# Designing a minibinder for SpoVG

How does a small protein grip a surface that is part oil, part charge and part bare backbone? This site on SpoVG, a putative septation protein from Borrelia hermsii, combines a helix bearing both hydrophobic and polar side chains with a short strand, its adjoining loop and a tail rich in leucine and glutamate. A binder must cover nonpolar groups without leaving polar ones stranded from water.

The target sequence: MNITDVRIRRVDNKNPGSKLLAYVTVTFDDCLVLHNIRVIRGQKGVFIVMPNRRTKVGEYKDIVHPINQSFREILQSAIFKEYVKENPSSLELEIG

The starting binder, 87 residues long: GRSPPALTDKDGNKIATGAIDESGNYYLFKYDKNDKAILMIKIDEKGNYTVVKFDEKGVPSLVKKLDKDTKEAVKLAEKIVEILKKQ

This is the structural model for those sequences.
Amino acid sequence: MNITDVRIRRVDNKNPGSKLLAYVTVTFDDCLVLHNIRVIRGQKGVFIVMPNRRTKVGEYKDIVHPINQSFREILQSAIFKEYVKENPSSLELEIG
Amino acid sequence: GRSPPALTDKDGNKIATGAIDESGNYYLFKYDKNDKAILMIKIDEKGNYTVVKFDEKGVPSLVKKLDKDTKEAVKLAEKIVEILKKQ
């Protein structure tokens, strides 16, 4: 299964407390599109959040996620490649 | 801001800092002369690395066997991480 397109929509943060940096759309095999992947600012760096829903007991569960580490690495690399292309210096500044 | 550190290999291909994730992993990208990303190198806190290549259409795949040029790219990526840790 190949990742054939990644599109980044940056969030223009006028909200100083927001950790949401971007929405991501990923296309698999030119056939299937996954929406609502997010790039989130953490304390040490950034991380990717898969689409999820809140359960009745208030937990968050992924609707879609990679099931093996190899594909997780491929997915994250593709997203970060495209994210850095549109924001070449911002990821380094988020740590400082 | 400071410009992100970058190094150039013997063939003129640039390796530059891309991202740092919440687990402290560094994601570095090697670019060809047309500024197209051809490799991503992930380096963890222990110095372990994972390499992903991008084909001419930008499709990523995991690299299991490192050739000589890829090993050189990993060494340059490690130097960039050392520079970043000293900042």
């Amino acid at each position: 299964m190949n990742i054939t397109d990644v599109r980044i929509r940056r969030v223009d943060n006028k909200n100083p407390g927001s950790k949401l940096l971007a929405y991501v759309t990923v296309t698999f095999d030119d056939c299937l599109v996954l929406h609502n992947i997010r790039v989130i600012r953490g304390q040490k760096g950034v991380f990717i959040v898969m689409p999820n829903r809140r359960t009745k007991v208030g937990e968050y569960k992924d609707i879609v996620h990679p099931i093996n580490q190899s594909f997780r690495e491929i997915l994250q690399s593709a997203i970060f490649k495209e994210y850095v292309k549109e924001n070449p210096s911002s990821l380094e500044l988020e740590i400082g | 801001g400071r410009s992100p550190p970058a190094l150039t290999d013997k063939d003129g291909n640039k390796i530059a800092t891309g991202a740092i994730d919440e687990s402290g992993n560094y994601y570095l990208f090697k670019y060809d002369k047309n500024d197209k990303a051809i490799l991503m190198i992930k380096i963890d806190e222990k110095g372990n690395y994972t390499v992903v290549k991008f084909d001419e259409k930008g499709v990523p795949s995991l690299v299991k066997k490192l050739d000589k040029d890829t090993k050189e790219a990993v060494k340059l990526a490690e130097k960039i991480v050392e520079i970043l840790k000293k900042q």

Every structure here is a prediction, and every change in binding is computed rather than measured. Each round makes its substitutions in the best design so far and is compared with it.

## Round 1: I20A

I20A ranks lower and is dropped. Ile20, on the binder's second strand, makes a backbone hydrogen bond with target Val46. Alanine keeps that bond and adds one to target Ile95, so the contacts don't explain the decline. One possibility is that alanine supports a strand less well than beta-branched isoleucine.

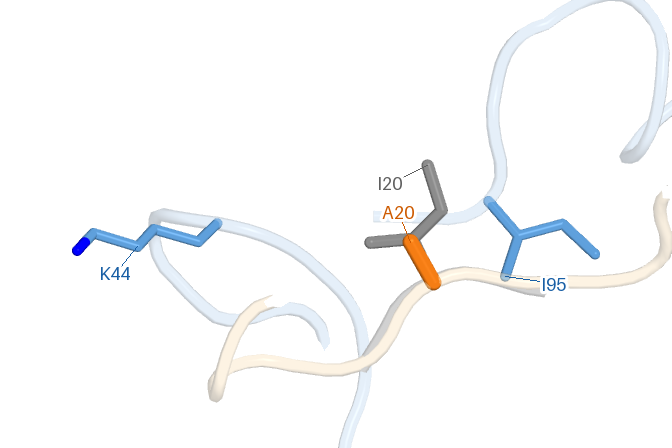
I20A near target Lys44 and Ile95, with the old side chain in gray, the new one in orange and target residues in blue. The close-ups each come from a single predicted structure, whose polar contacts are dashed; the discussion ignores those that don't recur across predictions.

## Round 2: I20V

With I20V, the ranking is about the same, and Ile20 stays. The backbone bond to target Val46 persists, while binder Pro4 and Thr17 pick up contact with target Leu93. Valine is also beta-branched, which fits the idea that strand preference matters here.

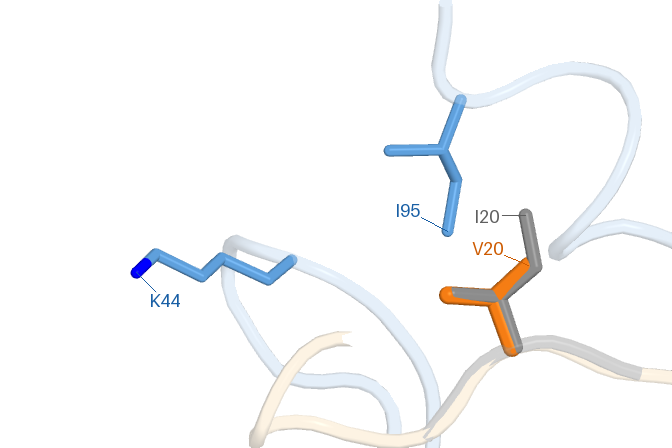
I20V beside target Lys44 and Ile95.

## Round 3: P4L/E22L

The pair P4L/E22L ranks lower, and neither is kept. In a binder loop, Glu22 nestles against target Gly42, Gln43, Lys44 and Phe47 and hydrogen-bonds to the target backbone from Gln43 through Val46. Leucine retains only the Phe47 contact. Near the binder's N-terminus, Leu4 meets target Glu92 more fully than proline does. The lost hydrogen bonds are the likelier cost, though this round cannot separate the substitutions.

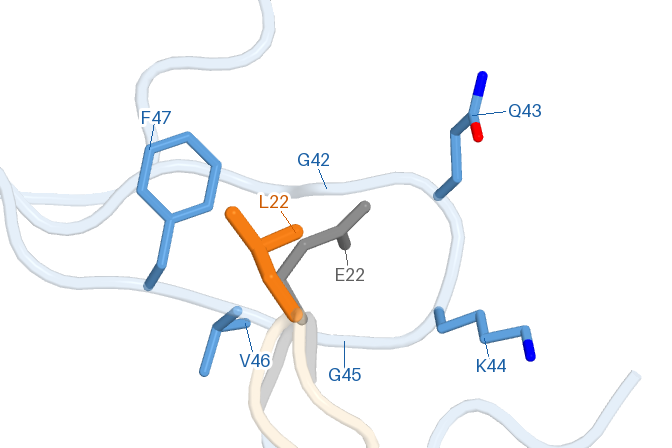
E22L against the target stretch from Gly42 to Phe47.

## Round 4: P5H/K42Q

P5H/K42Q ranks far lower and is discarded. Binder Pro5 only grazes target Glu92, whereas Lys42, on the fourth strand, forms a salt bridge with target Glu73. Neutral glutamine cannot replace that charge pairing. However, the variant cannot be placed reliably on the target, and either substitution could be responsible.

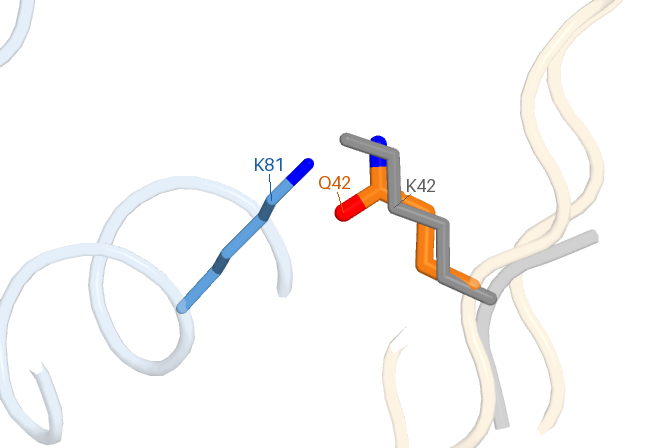
K42Q near target Lys81, with the old binder laid onto the new pose.

## Round 5: E22Y

E22Y lowers the ranking, so Glu22 remains. Tyrosine preserves the backbone pairing with target Val46 and the contact with Phe47, but loses the hydrogen bonds to target Gln43, Lys44 and Gly45. A carboxylate can accept bonds from several backbone NH groups at once, a job that a bulky ring probably cannot do here.

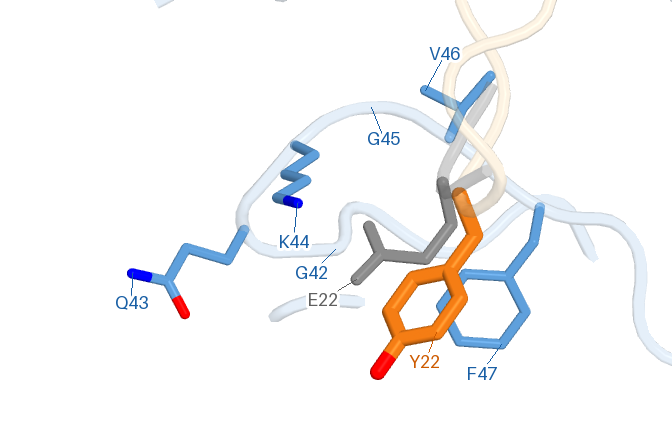
E22Y alongside target Gly42 through Phe47.

## Round 6: P5K

P5K ranks higher and becomes the best design so far. Like proline, lysine at this loop position merely brushes target Glu92, so the contacts offer no clear reason for the gain.

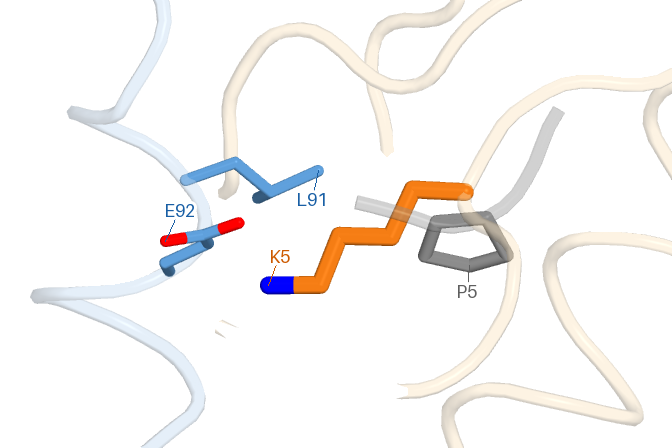
P5K next to target Leu91 and Glu92.

## Round 7: K5R

K5R leaves the ranking essentially unchanged, and Lys5 stays. Arginine keeps the positive charge and skims target Glu94 instead of Glu92. Binder Ala6 and Lys14 also reach target Ile95, with no evident benefit.

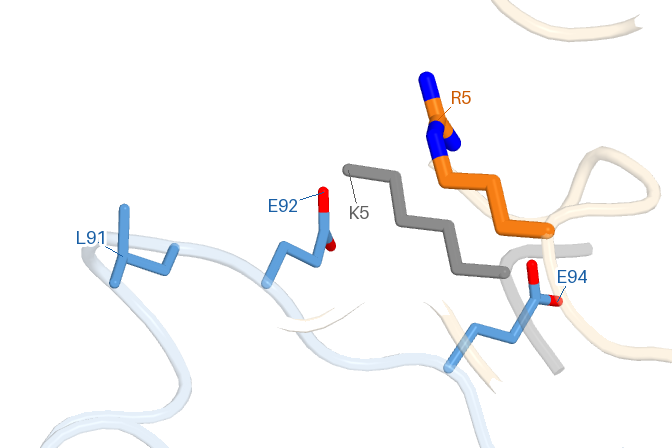
K5R with target Leu91, Glu92 and Glu94.

## Round 8: D21V

The D21V design ranks lower and is set aside. Asp21, on the binder's second strand, lies at the fringe of target Lys44, Gly45 and Val46. Valine makes hydrophobic contact with target Val46 and Phe80, but the binder shifts and its Thr50 leaves target Glu73. The new contacts may come at the expense of the wider fit.

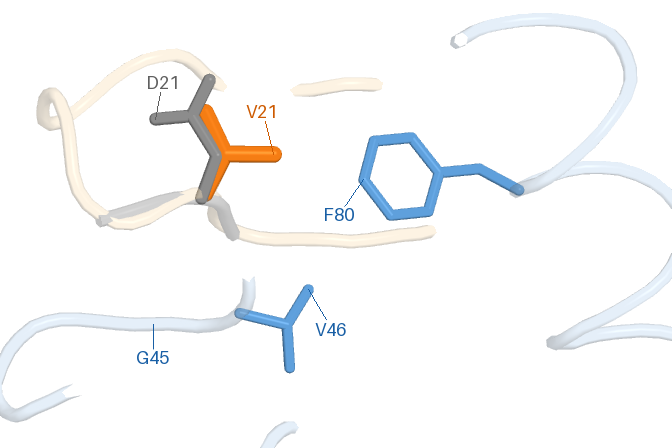
D21V among target Gly45, Val46 and Phe80.

## Round 9: T17L/A19P

Together, T17L/A19P rank higher, and both are carried forward. Thr17 and Ala19, on the binder's second strand, make only glancing contacts beforehand. Now Leu17 rests against target Leu91, and Pro19 fits against target Val46, Phe80 and Tyr83. Binder Phe29 also gains target Val84. Better coverage of nonpolar surface plausibly explains the rise, though neither substitution can claim it alone.

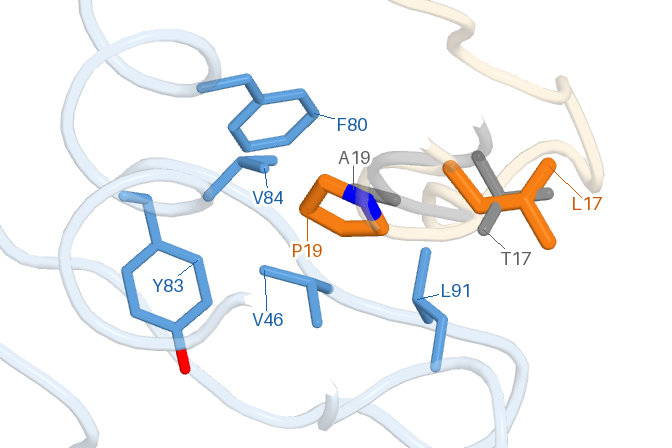
T17L/A19P with target Val46, Phe80, Tyr83, Val84 and Leu91.

## Round 10: M40L

M40L comes out about level, leaving Met40 in place. Either side chain reaches from the fourth strand to target Ser77. Elsewhere, binder Ala6 and Lys14 gain target Leu93 while Pro19 loses target Val46 and Tyr83, changes that may offset each other.

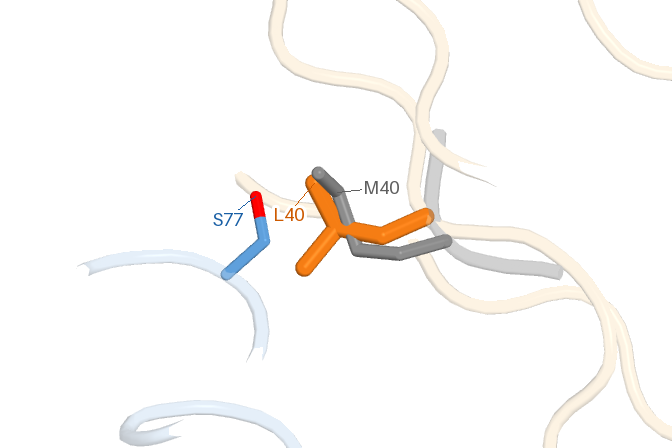
M40L beside target Ser77.

## Round 11: E22Y

Made in the updated binder, E22Y ranks lower and is not kept. Tyrosine again holds on to target Val46 and Phe47 but gives up hydrogen bonds to the backbone of Lys44 and Gly45. The repeat strengthens the inference that this target loop prefers a carboxylate.

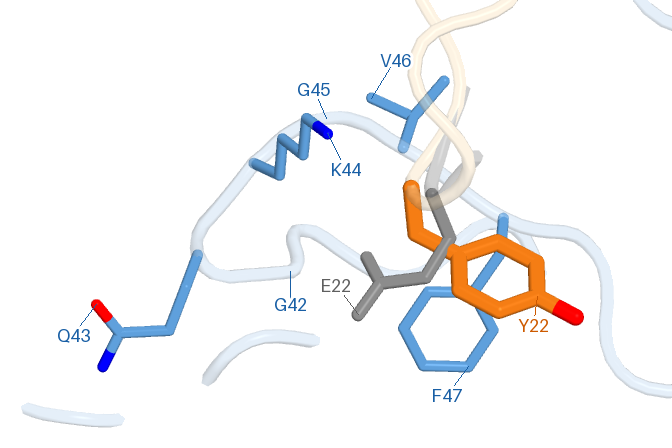
E22Y in the updated binder, with target Gly42 through Phe47.

## Round 12: F29L

F29L ranks higher and joins the best design so far. On the third strand, Phe29 touches target Phe80, Lys81 and Val84, and leucine lets go of Phe80. Meanwhile binder Asp21 gains contact with that ring and a hydrogen bond to target Gln76, and Pro19 trades target Val46 and Tyr83 for Val84. The smaller side chain may let the binder's sheet settle better against the helix.

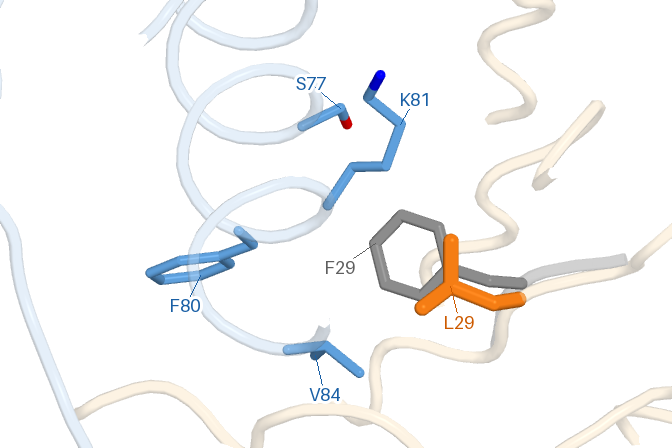
F29L facing target Ser77, Phe80, Lys81 and Val84.

## Round 13: Y27M

Y27M moves the design lower, so Tyr27 stays. This third-strand tyrosine lies against target Gln76 and Phe80 and hydrogen-bonds to the glutamine. Methionine keeps only Phe80, and binder residues 5 to 7 lose contacts with the target's tail. Tyrosine seems suited to this border between polar and oily surface because it offers both a hydroxyl and a ring.

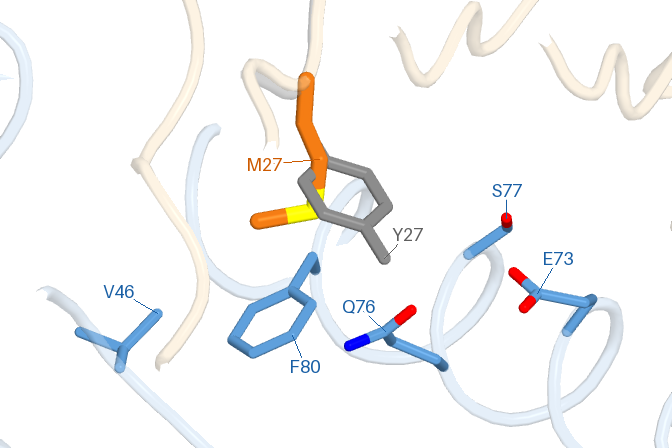
Y27M with target Val46, Glu73, Gln76, Ser77 and Phe80.

## Round 14: D21R

D21R ranks far lower and is dropped. Binder Asp21's hydrogen bond to target Gln76 and contact with Phe80 disappear, and the binder adopts a different pose. There, Arg21 forms a salt bridge with target Glu86 but sits near the like charge of target Arg7. Taken with D21V, this suggests that the original arrangement favors a short polar side chain here.

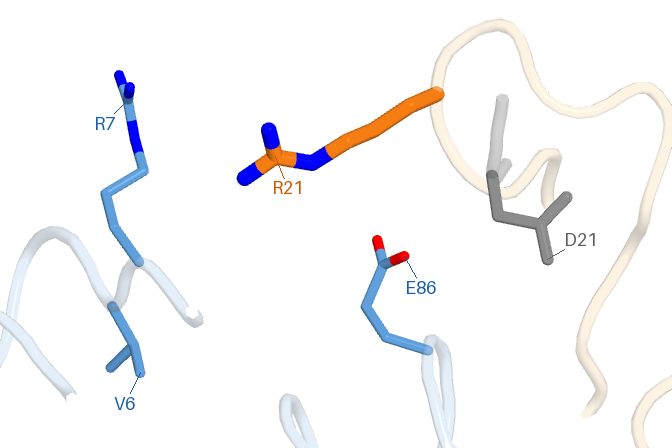
D21R near target Val6, Arg7 and Glu86, with the old binder laid onto the new pose.

## Round 15: P19E

With P19E the design ranks lower, and Pro19 is retained. Proline contacts target Phe80 and Val84, while glutamate contacts Val46 and Phe80. Placing a charge on this hydrophobic patch probably costs favorable interactions with water. Binder Phe54 also loses touch with target Ala78.

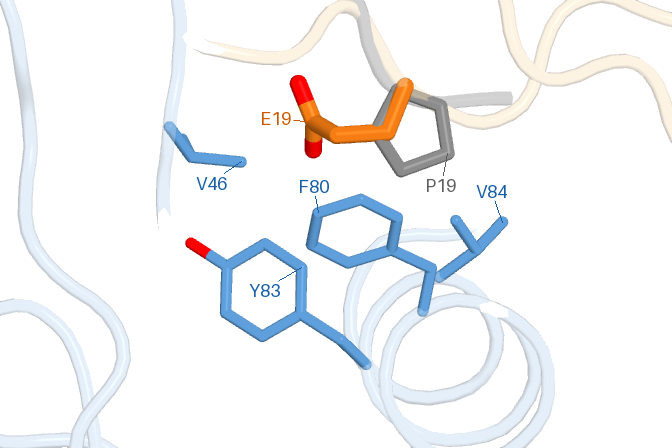
P19E amid target Val46, Phe80, Tyr83 and Val84.

## Round 16: K5P

The reversion K5P ranks about the same, so Lys5 stays. Lysine by now leans on target Leu91, whereas proline meets Leu93, Glu94 and Ile95, and binder Ala6 loses its backbone bond to target Leu93. Lysine's earlier advantage apparently depends on the rest of the design.

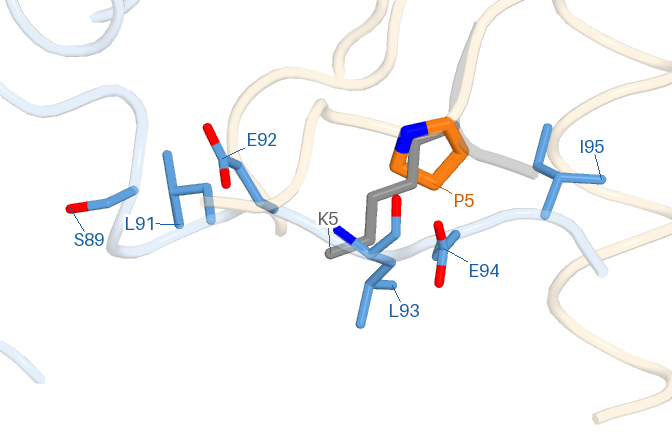
K5P along target Ser89 and Leu91 through Ile95.

## Round 17: A6F/Y31F

A6F/Y31F makes little difference to the ranking and is not adopted. Ala6, on the first strand, pairs its backbone with target Leu91 and Leu93, and Tyr31, on the third, just reaches target Val84. Neither phenylalanine keeps a consistent target contact. Binder Lys5 and Leu17 find target Ile95, suggesting that the tail can rearrange to compensate.

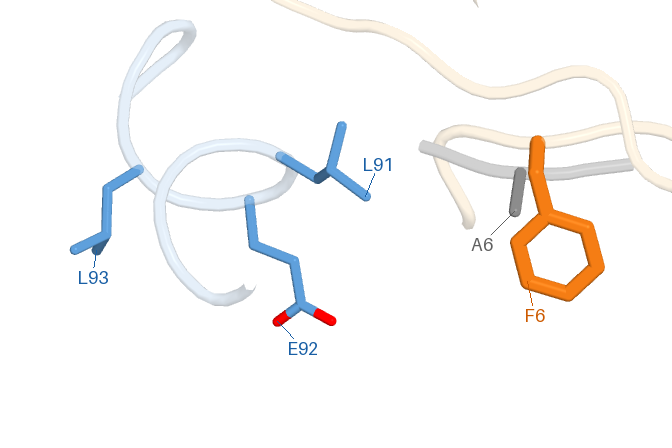
A6F near target Leu91, Glu92 and Leu93.

## The final design

The best design overall comes from round 12, carries P5K/T17L/A19P/F29L and ranks far higher than the start, with a confidently predicted interface.

Its sequence: GRSPKALTDKDGNKIALGPIDESGNYYLLKYDKNDKAILMIKIDEKGNYTVVKFDEKGVPSLVKKLDKDTKEAVKLAEKIVEILKKQ

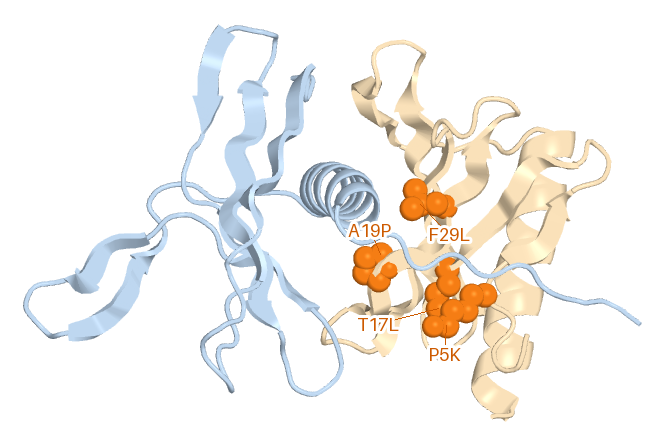
The whole final complex, with the target in pale blue, the binder in pale orange and side chains that differ from the start as orange spheres.

## What SpoVG wants from a binder

At the target's strand and adjoining loop, the predictions favor hydrogen bonds to the backbone. Binder position 20 suits a beta-branched residue paired with target Val46, and position 22 suits a glutamate reaching target Gln43 through Gly45.

Along the helix, they favor compact nonpolar side chains, binder Pro19 and Leu29, around target Phe80 and Val84, with binder Asp21 and Tyr27 supplying hydrogen bonds to target Gln76. Binder Lys42's salt bridge to target Glu73 and Leu17's nonpolar side chain look worth keeping, though neither is tested alone. Position 40 accepts methionine or leucine, and contacts with the target's tail often rearrange without changing the ranking.

For predicted binding, the things to avoid are glutamate at binder position 19, alanine at 20, valine or arginine at 21, and replacements that give up the side-chain hydrogen bonds of Glu22 or Tyr27.